# Mutations in an antibody Fv modelled against UPF0235 protein A3I40_04020

The target was UPF0235 protein A3I40_04020 from the Parcubacteria group, or possibly one domain of it.

Target sequence: MKISVKVRTGAREEGVEEIDDNSFLVRVKAEPIDDKANKALLRVLARYFQVTPSVIKIIHGRSSKHKLIDVPLDNGQL

The site combined helical residues (K39, R43, Y48, F49 and P53 to V55) with two loop stretches, Q50 to T52 and the C-terminal run from P72 to L78.

The binder was an Fv with a heavy chain (HC) and a light chain (LC), each numbered sequentially. Binder residues carry a chain label below, and unlabelled residues belong to the target.

Starting design: VH: EVQLQESGPSLVKPSQTLSLTCSVTGVSITKDQLNWIRKFPGNKFEYMGYIIPKGGAYYNPSLKSRISFTRDTSKNQFYLKLNSVTTEDTATYYCAISLYEIWGAGTTVTVSS VL: DVVMTQSPVSLPVSLGDQASISCRSSQSLVDDDGESWLHWFLQKPGQSPKLLIYKASNRFSGVPDRFSGSGSGTDFTFKISRVEAEDLGVYFCFQSYGLPATFGGGTKLEIK

Modelled complex:
Amino acid sequence: MKISVKVRTGAREEGVEEIDDNSFLVRVKAEPIDDKANKALLRVLARYFQVTPSVIKIIHGRSSKHKLIDVPLDNGQL
Amino acid sequence: EVQLQESGPSLVKPSQTLSLTCSVTGVSITKDQLNWIRKFPGNKFEYMGYIIPKGGAYYNPSLKSRISFTRDTSKNQFYLKLNSVTTEDTATYYCAISLYEIWGAGTTVTVSS
Amino acid sequence: DVVMTQSPVSLPVSLGDQASISCRSSQSLVDDDGESWLHWFLQKPGQSPKLLIYKASNRFSGVPDRFSGSGSGTDFTFKISRVEAEDLGVYFCFQSYGLPATFGGGTKLEIK
Repeated sequence: MKISVKVRTGAREEGVEEIDDNSFLVRVKAEPIDDKANKALLRVLARYFQVTPSVIKIIHGRSSKHKLIDVPLDNGQL
Repeated sequence: EVQLQESGPSLVKPSQTLSLTCSVTGVSITKDQLNWIRKFPGNKFEYMGYIIPKGGAYYNPSLKSRISFTRDTSKNQFYLKLNSVTTEDTATYYCAISLYEIWGAGTTVTVSS
Repeated sequence: DVVMTQSPVSLPVSLGDQASISCRSSQSLVDDDGESWLHWFLQKPGQSPKLLIYKASNRFSGVPDRFSGSGSGTDFTFKISRVEAEDLGVYFCFQSYGLPATFGGGTKLEIK
């Protein structure tokens, strides 16, 4: 299942907010250095979806605050 | 104190649908990833898939055309449906939670005429 | 799929011996945080699988310290420092890094 994610770096608290169907705002504390922010993003999403971080893939926008991410869910329901 | 118990038929005829129930006590099924795993004769395990707290499911591609998971949060139960069974689906079926820390006792299903 | 190759298939021992089991994966199991998503289970006859070691080297709660795991990436080892009669059964490695999750073929620990 592919989701659209807007990333906000440097946040005071980490969290996930659902904006629309398959569209999310994710806050991470990490600085806007791609590697640190992307690692934090995957951890936050893994906790939110209750999957291991290694199964979540950034499909597009690895260097962008707007990302397309694959979560391994076949039935498309959240 | 968390416990899982699988239940369902011990014998299913080929071409029928296998339906199994995982009954969970001690934790809400809305808190954790729920998994189905089966063990074939000869000590071969196959991971079948999971359902996450938000309701999404993943299925092993080897089973994807035949398998579905559902749950009833009011009964704290997690369900497996496997369509069009053959003798190759003969196995012991387990449910598991908490990163595979807690397993049910397993239920043995034989597919035979 | 990630292929898990476990050896030996059968491991006959005397009580009090050390036991060593190898598991190799066809792909690295290390995530971006350096954690290896490789686990060890024991299934005793007539029982469900029991988690012993998670994430390569961490003993699960209540598991005796004679059980240990080591390795990272693709090569993993499980050891029993002193085998007891209650340790009999089939040991499995299991990876949850990739999907579908996959198991090794098992190692039967048996008394000579």

All structures and outcomes here were computed, and binding was never measured. In each round, a script made one mutation in the parent, the best design up to that point.

## The CDR-H2 tyrosines

Round 1 tested HC Y58F, and predicted binding weakened relative to the parent. The tyrosine had packed against P72, but the variant could not be placed on the target with confidence. Phenylalanine keeps the ring and drops only the hydroxyl, so that polar group may have mattered, although it had no identified hydrogen bond to the target.

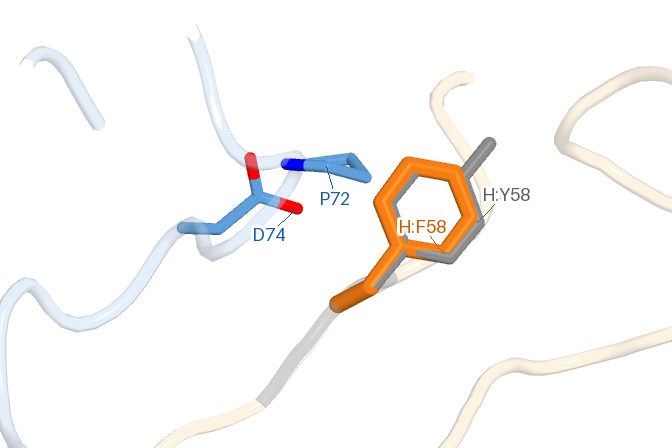
HC Y58F laid onto the parent's pose near P72 and D74, with the old side chain gray, the new one orange and target residues blue. Here and below, any dashes link polar atoms that lie close in one sampled model; the text follows the consensus of the predictions, so the two can differ.

With HC Y59I in round 2, the binder ranked below the parent in predicted binding. The tyrosine had rested against D74 and hydrogen-bonded to it through the backbone. No reliable pose emerged with isoleucine, whose branched side chain may have been a poor substitute for a flat ring.

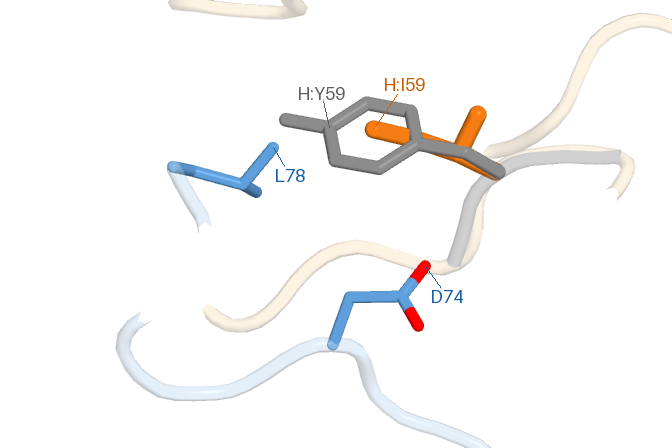
HC Y59I with target D74 and L78.

## Around target Q50 and D74

In a word, the prediction for round 3, HC D32N, was better. Both residues only grazed Q50, but the neighbours HC K31 and HC Q33 gained backbone hydrogen bonds to it, and HC A57 began packing on N75. Removing the negative charge while keeping the shape may have let CDR-H1 settle against the target. This variant became the parent.

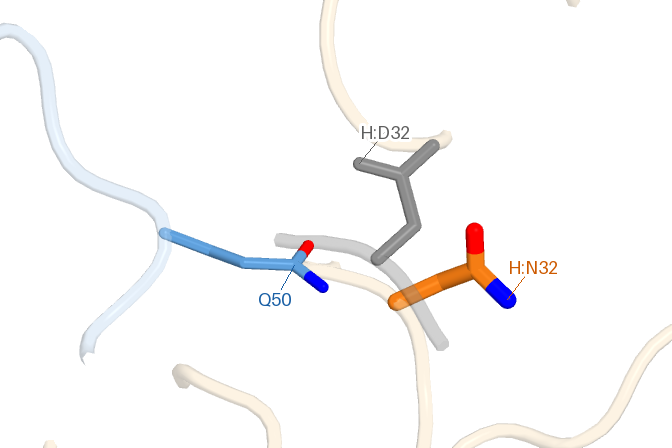
HC D32N beside target Q50.

Round 4 introduced HC Q33H, which sharply weakened predicted binding. The glutamine had held Q50 in two ways, with a hydrogen bond from its own backbone and another to the target's backbone. The histidine variant had no dependable pose, perhaps because a rigid ring could not reproduce the reach of the flexible amide.

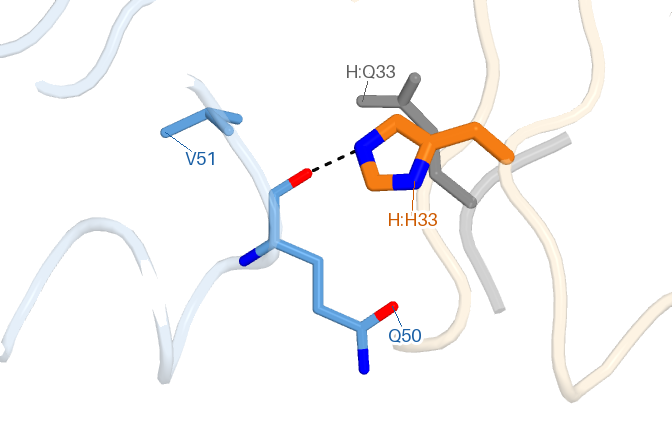
HC Q33H with target Q50 and V51.

With HC P53G in round 5, the modelled binder fell far below the parent. Proline had packed against Q50, and the glycine variant's position on the target was uncertain. The mutation removed both a packing surface and a backbone restraint, so it probably loosened CDR-H2.

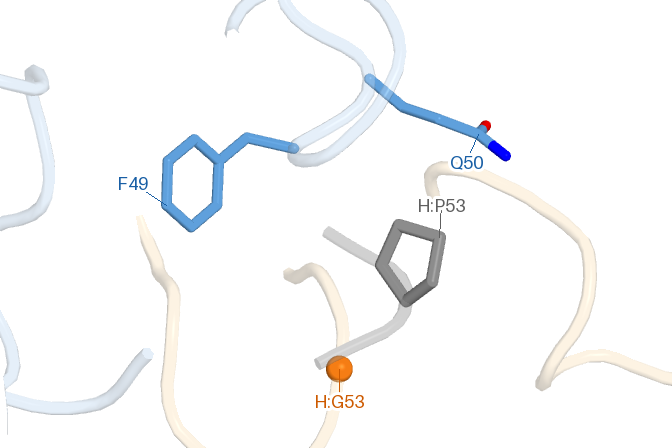
HC P53G laid onto the parent's pose, with target F49 and Q50.

The forecast for HC Y59K in round 6 was much worse. Lysine might have paired with the acidic D74, but no convincing complex replaced the one in which tyrosine packed and hydrogen-bonded there. Together with the isoleucine result, this suggested that the ring offered something neither a hydrophobic branch nor a positive charge supplied.

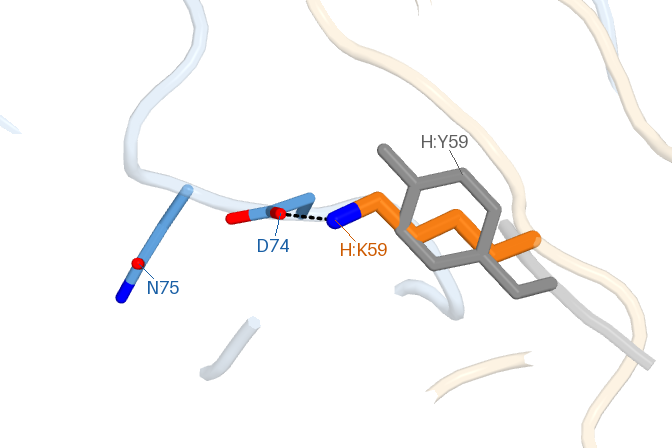
HC Y59K with target D74 and N75.

## CDR-H3, CDR-L3 and the residues facing Q50

Round 7 brought HC Y100L, and predicted binding improved over the parent. Neither side chain at this CDR-H3 position touched the target consistently. The gain appeared in CDR-H2, where HC G56 formed a backbone-to-backbone hydrogen bond with L78. The smaller side chain may have acted through packing within the Fv, but the contacts did not show how. The mutation was carried forward alongside HC D32N.

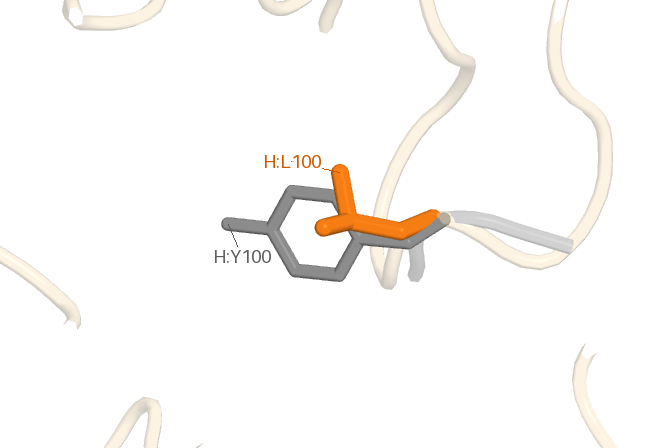
HC Y100L, with no target residue close enough to be drawn.

With HC Q33N in round 8, expected binding dropped far below the parent's. Asparagine kept both hydrogen bonds to Q50 and even added packing there, but HC G56 lost its bond to L78 and HC A57 its packing on N75. The shorter amide may have held Q50 at the cost of the fit elsewhere. As with histidine, the inference was that glutamine's geometry mattered.

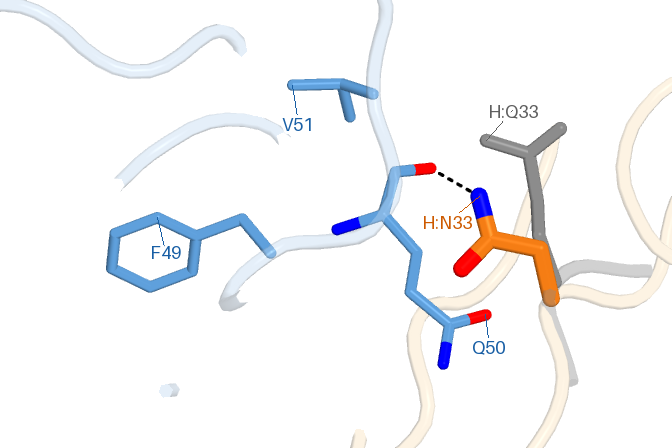
HC Q33N with target F49, Q50 and V51.

LC L99M, in round 9, came out much worse in the prediction. Methionine packed on V55 and P72 just as leucine had, yet HC K31 and HC Q33 lost their hydrogen bonds to Q50. A longer, unbranched side chain at this hydrophobic patch may have shifted the Fv enough to disturb the other chain's hold.

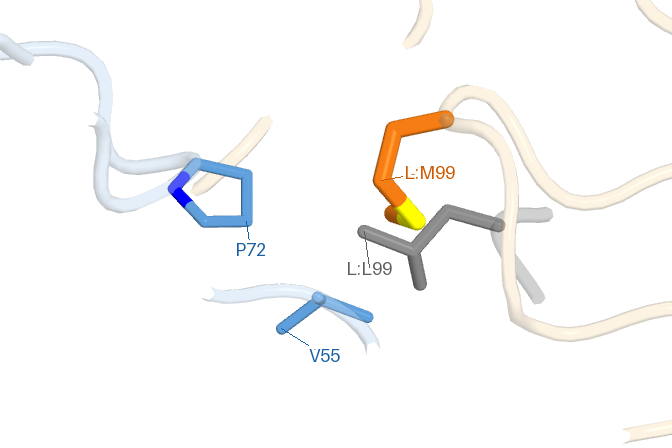
LC L99M against target V55 and P72.

Round 10 tested HC P53V, and modelled binding weakened greatly. Valine retained the packing on Q50 and also reached F49. HC G55 gained a backbone hydrogen bond to Q77, while HC K54 lost a hydrogen bond to Y48. Since both glycine and valine fared badly, proline's control of the loop shape seemed more important than packing area.

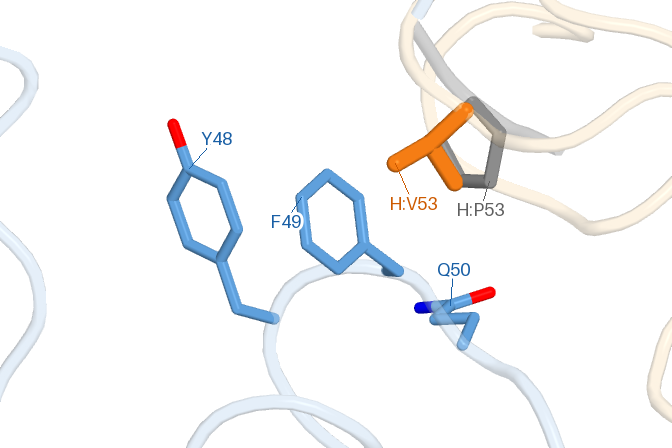
HC P53V with target Y48, F49 and Q50.

With HC K31H in round 11, the binder was predicted to rank below the parent. The backbone hydrogen bond to Q50 survived, as it needed no particular side chain, but the bond between HC G56 and L78 disappeared. The local contacts did not explain this distant loss.

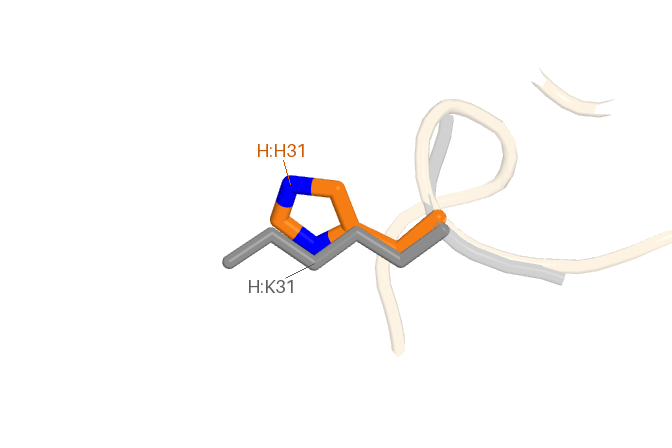
HC K31H, with no target residue near enough to be shown.

## CDR-H2 along the target's C-terminal loop

For HC A57P in round 12, the computed verdict was far worse. Alanine had made a backbone-to-backbone hydrogen bond with D74, and had both packed on N75 and bonded to it through the backbone. The proline variant could not be docked reliably. Proline lacks an amide hydrogen and restricts the main chain, which probably made it incompatible with this pairing.

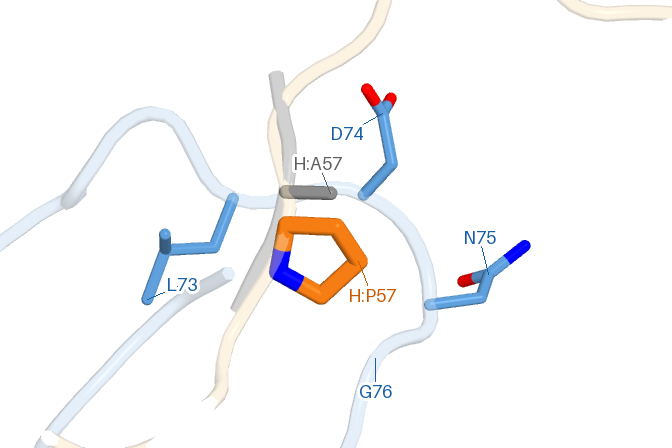
HC A57P with target L73, D74, N75 and G76.

Round 13 introduced HC Y50T, with a large predicted loss of binding. Tyrosine had bridged the two target loops, packing on V51 and hydrogen-bonding to the backbone of P72. Threonine also carries a hydroxyl but was presumably too short to span that gap, and the variant had no trustworthy pose.

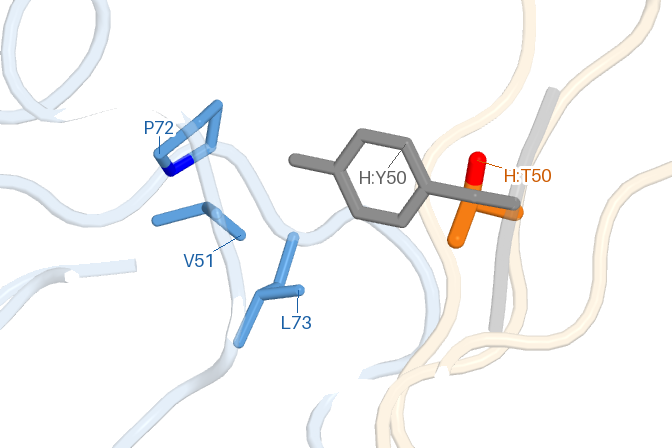
HC Y50T laid onto the parent's pose, with target V51, P72 and L73.

With HC G55N in round 14, the binder placed far behind the parent in the modelling. Glycine had made a backbone hydrogen bond to N75, whereas the asparagine variant's placement was unresolved. Asparagine can often replace glycine in turns, so the result hinted at a lack of room for a side chain.

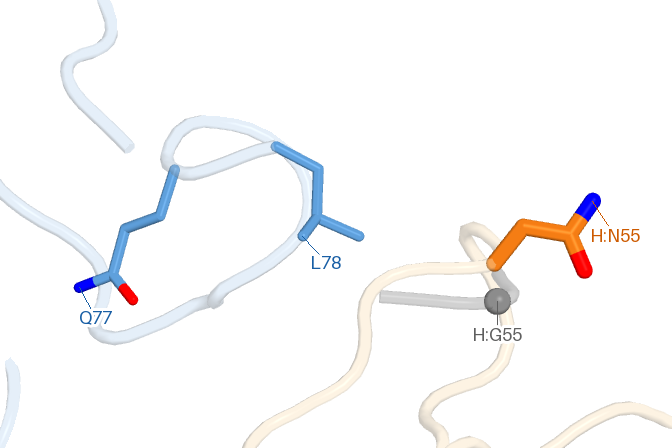
HC G55N with target Q77 and L78.

HC G55Q, in round 15, was likewise predicted to be much worse. The longer amide gave no well-supported pose in which to recover glycine's bond to N75. Extra reach and flexibility apparently did not relieve the crowding.

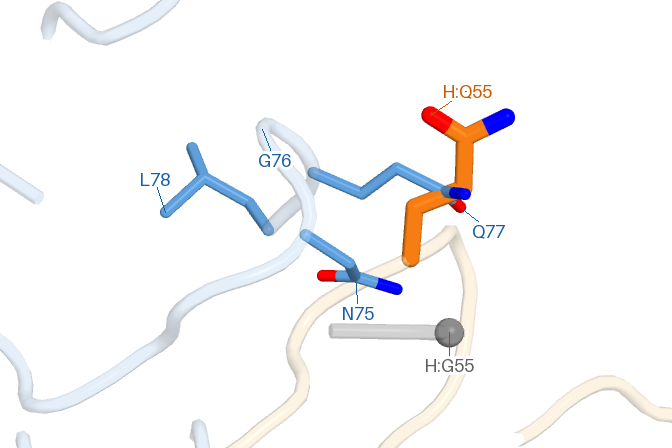
HC G55Q laid onto the parent's pose, with target N75, G76, Q77 and L78.

## Small residues in CDR-H3, CDR-L3 and CDR-H2

Round 16 tested HC S98N, and expected binding weakened relative to the parent. Serine had just brushed Q50, while asparagine made no lasting target contact and HC Q33 lost its backbone hydrogen bond to Q50. The larger residue may have nudged CDR-H1 out of position.

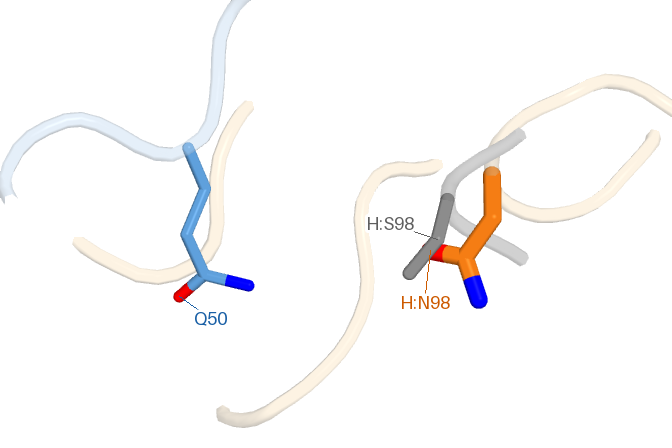
HC S98N near target Q50.

With LC S96G in round 17, predicted binding sank far below the parent's. Serine had hydrogen-bonded to T52 through its backbone, and the glycine variant could not be positioned with any certainty. Glycine could in principle make the same bond, so added flexibility in CDR-L3 was a plausible cause.

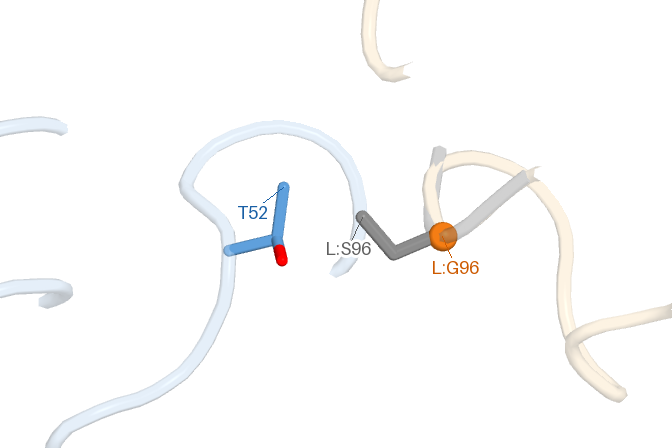
LC S96G laid onto the parent's pose, with target T52.

The prediction for HC G55H in round 18 was, in short, far worse. Histidine packed on Y48 and F49 in place of glycine's bond to N75, and the interface rearranged. HC Y50 gained packing on L73 and HC R71 on L78, but HC I52 left F49, HC P53 left Q50 and HC K54 lost its hydrogen bond to Y48. All three replacements pointed to a turn that needed glycine's small size or backbone freedom.

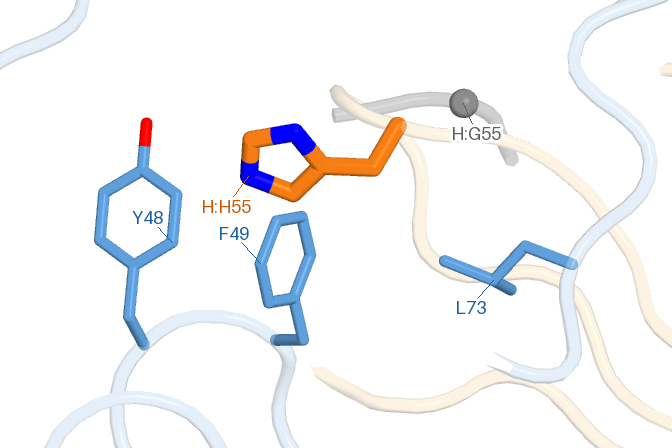
HC G55H with target Y48, F49 and L73, with the old binder laid onto the new pose.

## The resulting interface

The best design came from round 7 and carried HC D32N and HC Y100L. Its predicted binding was far better than that of the starting design, and its modelled interface was moderately confident.

Final design: VH: EVQLQESGPSLVKPSQTLSLTCSVTGVSITKNQLNWIRKFPGNKFEYMGYIIPKGGAYYNPSLKSRISFTRDTSKNQFYLKLNSVTTEDTATYYCAISLLEIWGAGTTVTVSS VL: DVVMTQSPVSLPVSLGDQASISCRSSQSLVDDDGESWLHWFLQKPGQSPKLLIYKASNRFSGVPDRFSGSGSGTDFTFKISRVEAEDLGVYFCFQSYGLPATFGGGTKLEIK

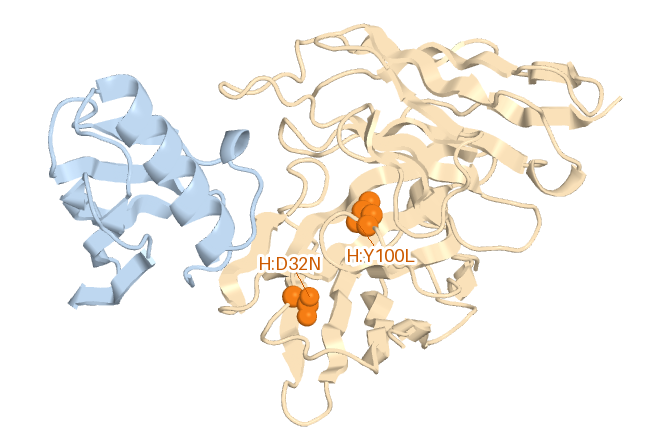
The whole final complex, with the target pale blue, the binder pale orange and the side chains that differ from the start as orange spheres.

## What this target wants from a binder

The predictions favored a CDR-H2 whose backbone paired with the target's D74, N75 and L78. That called for glycine at HC 55, proline at HC 53, alanine rather than proline at HC 57, and tyrosines at HC 50, 58 and 59. HC I52 against F49 and L73, HC K54 against Y48, and the salt bridge from HC K64 to D74 also contributed contacts, though these positions were never varied.

At Q50, the models preferred a full-length glutamine at HC 33, with lysine at HC 31, neutral asparagine at HC 32 and a small serine at HC 98. On the light chain they favored serine at LC 96 beside T52 and leucine at LC 99 against V55 and P72. LC W37 covered T52 and P53, and LC Y97 met S54, both untested.

The changes to avoid, by these predictions, were adding bulk at HC 55, altering the backbone freedom of the contact loops, and trading hydrogen bonds across the interface for extra local packing. Both predicted gains came from positions with little or no target contact, asparagine at HC 32 and leucine at HC 100, and both coincided with new backbone hydrogen bonds made by other residues.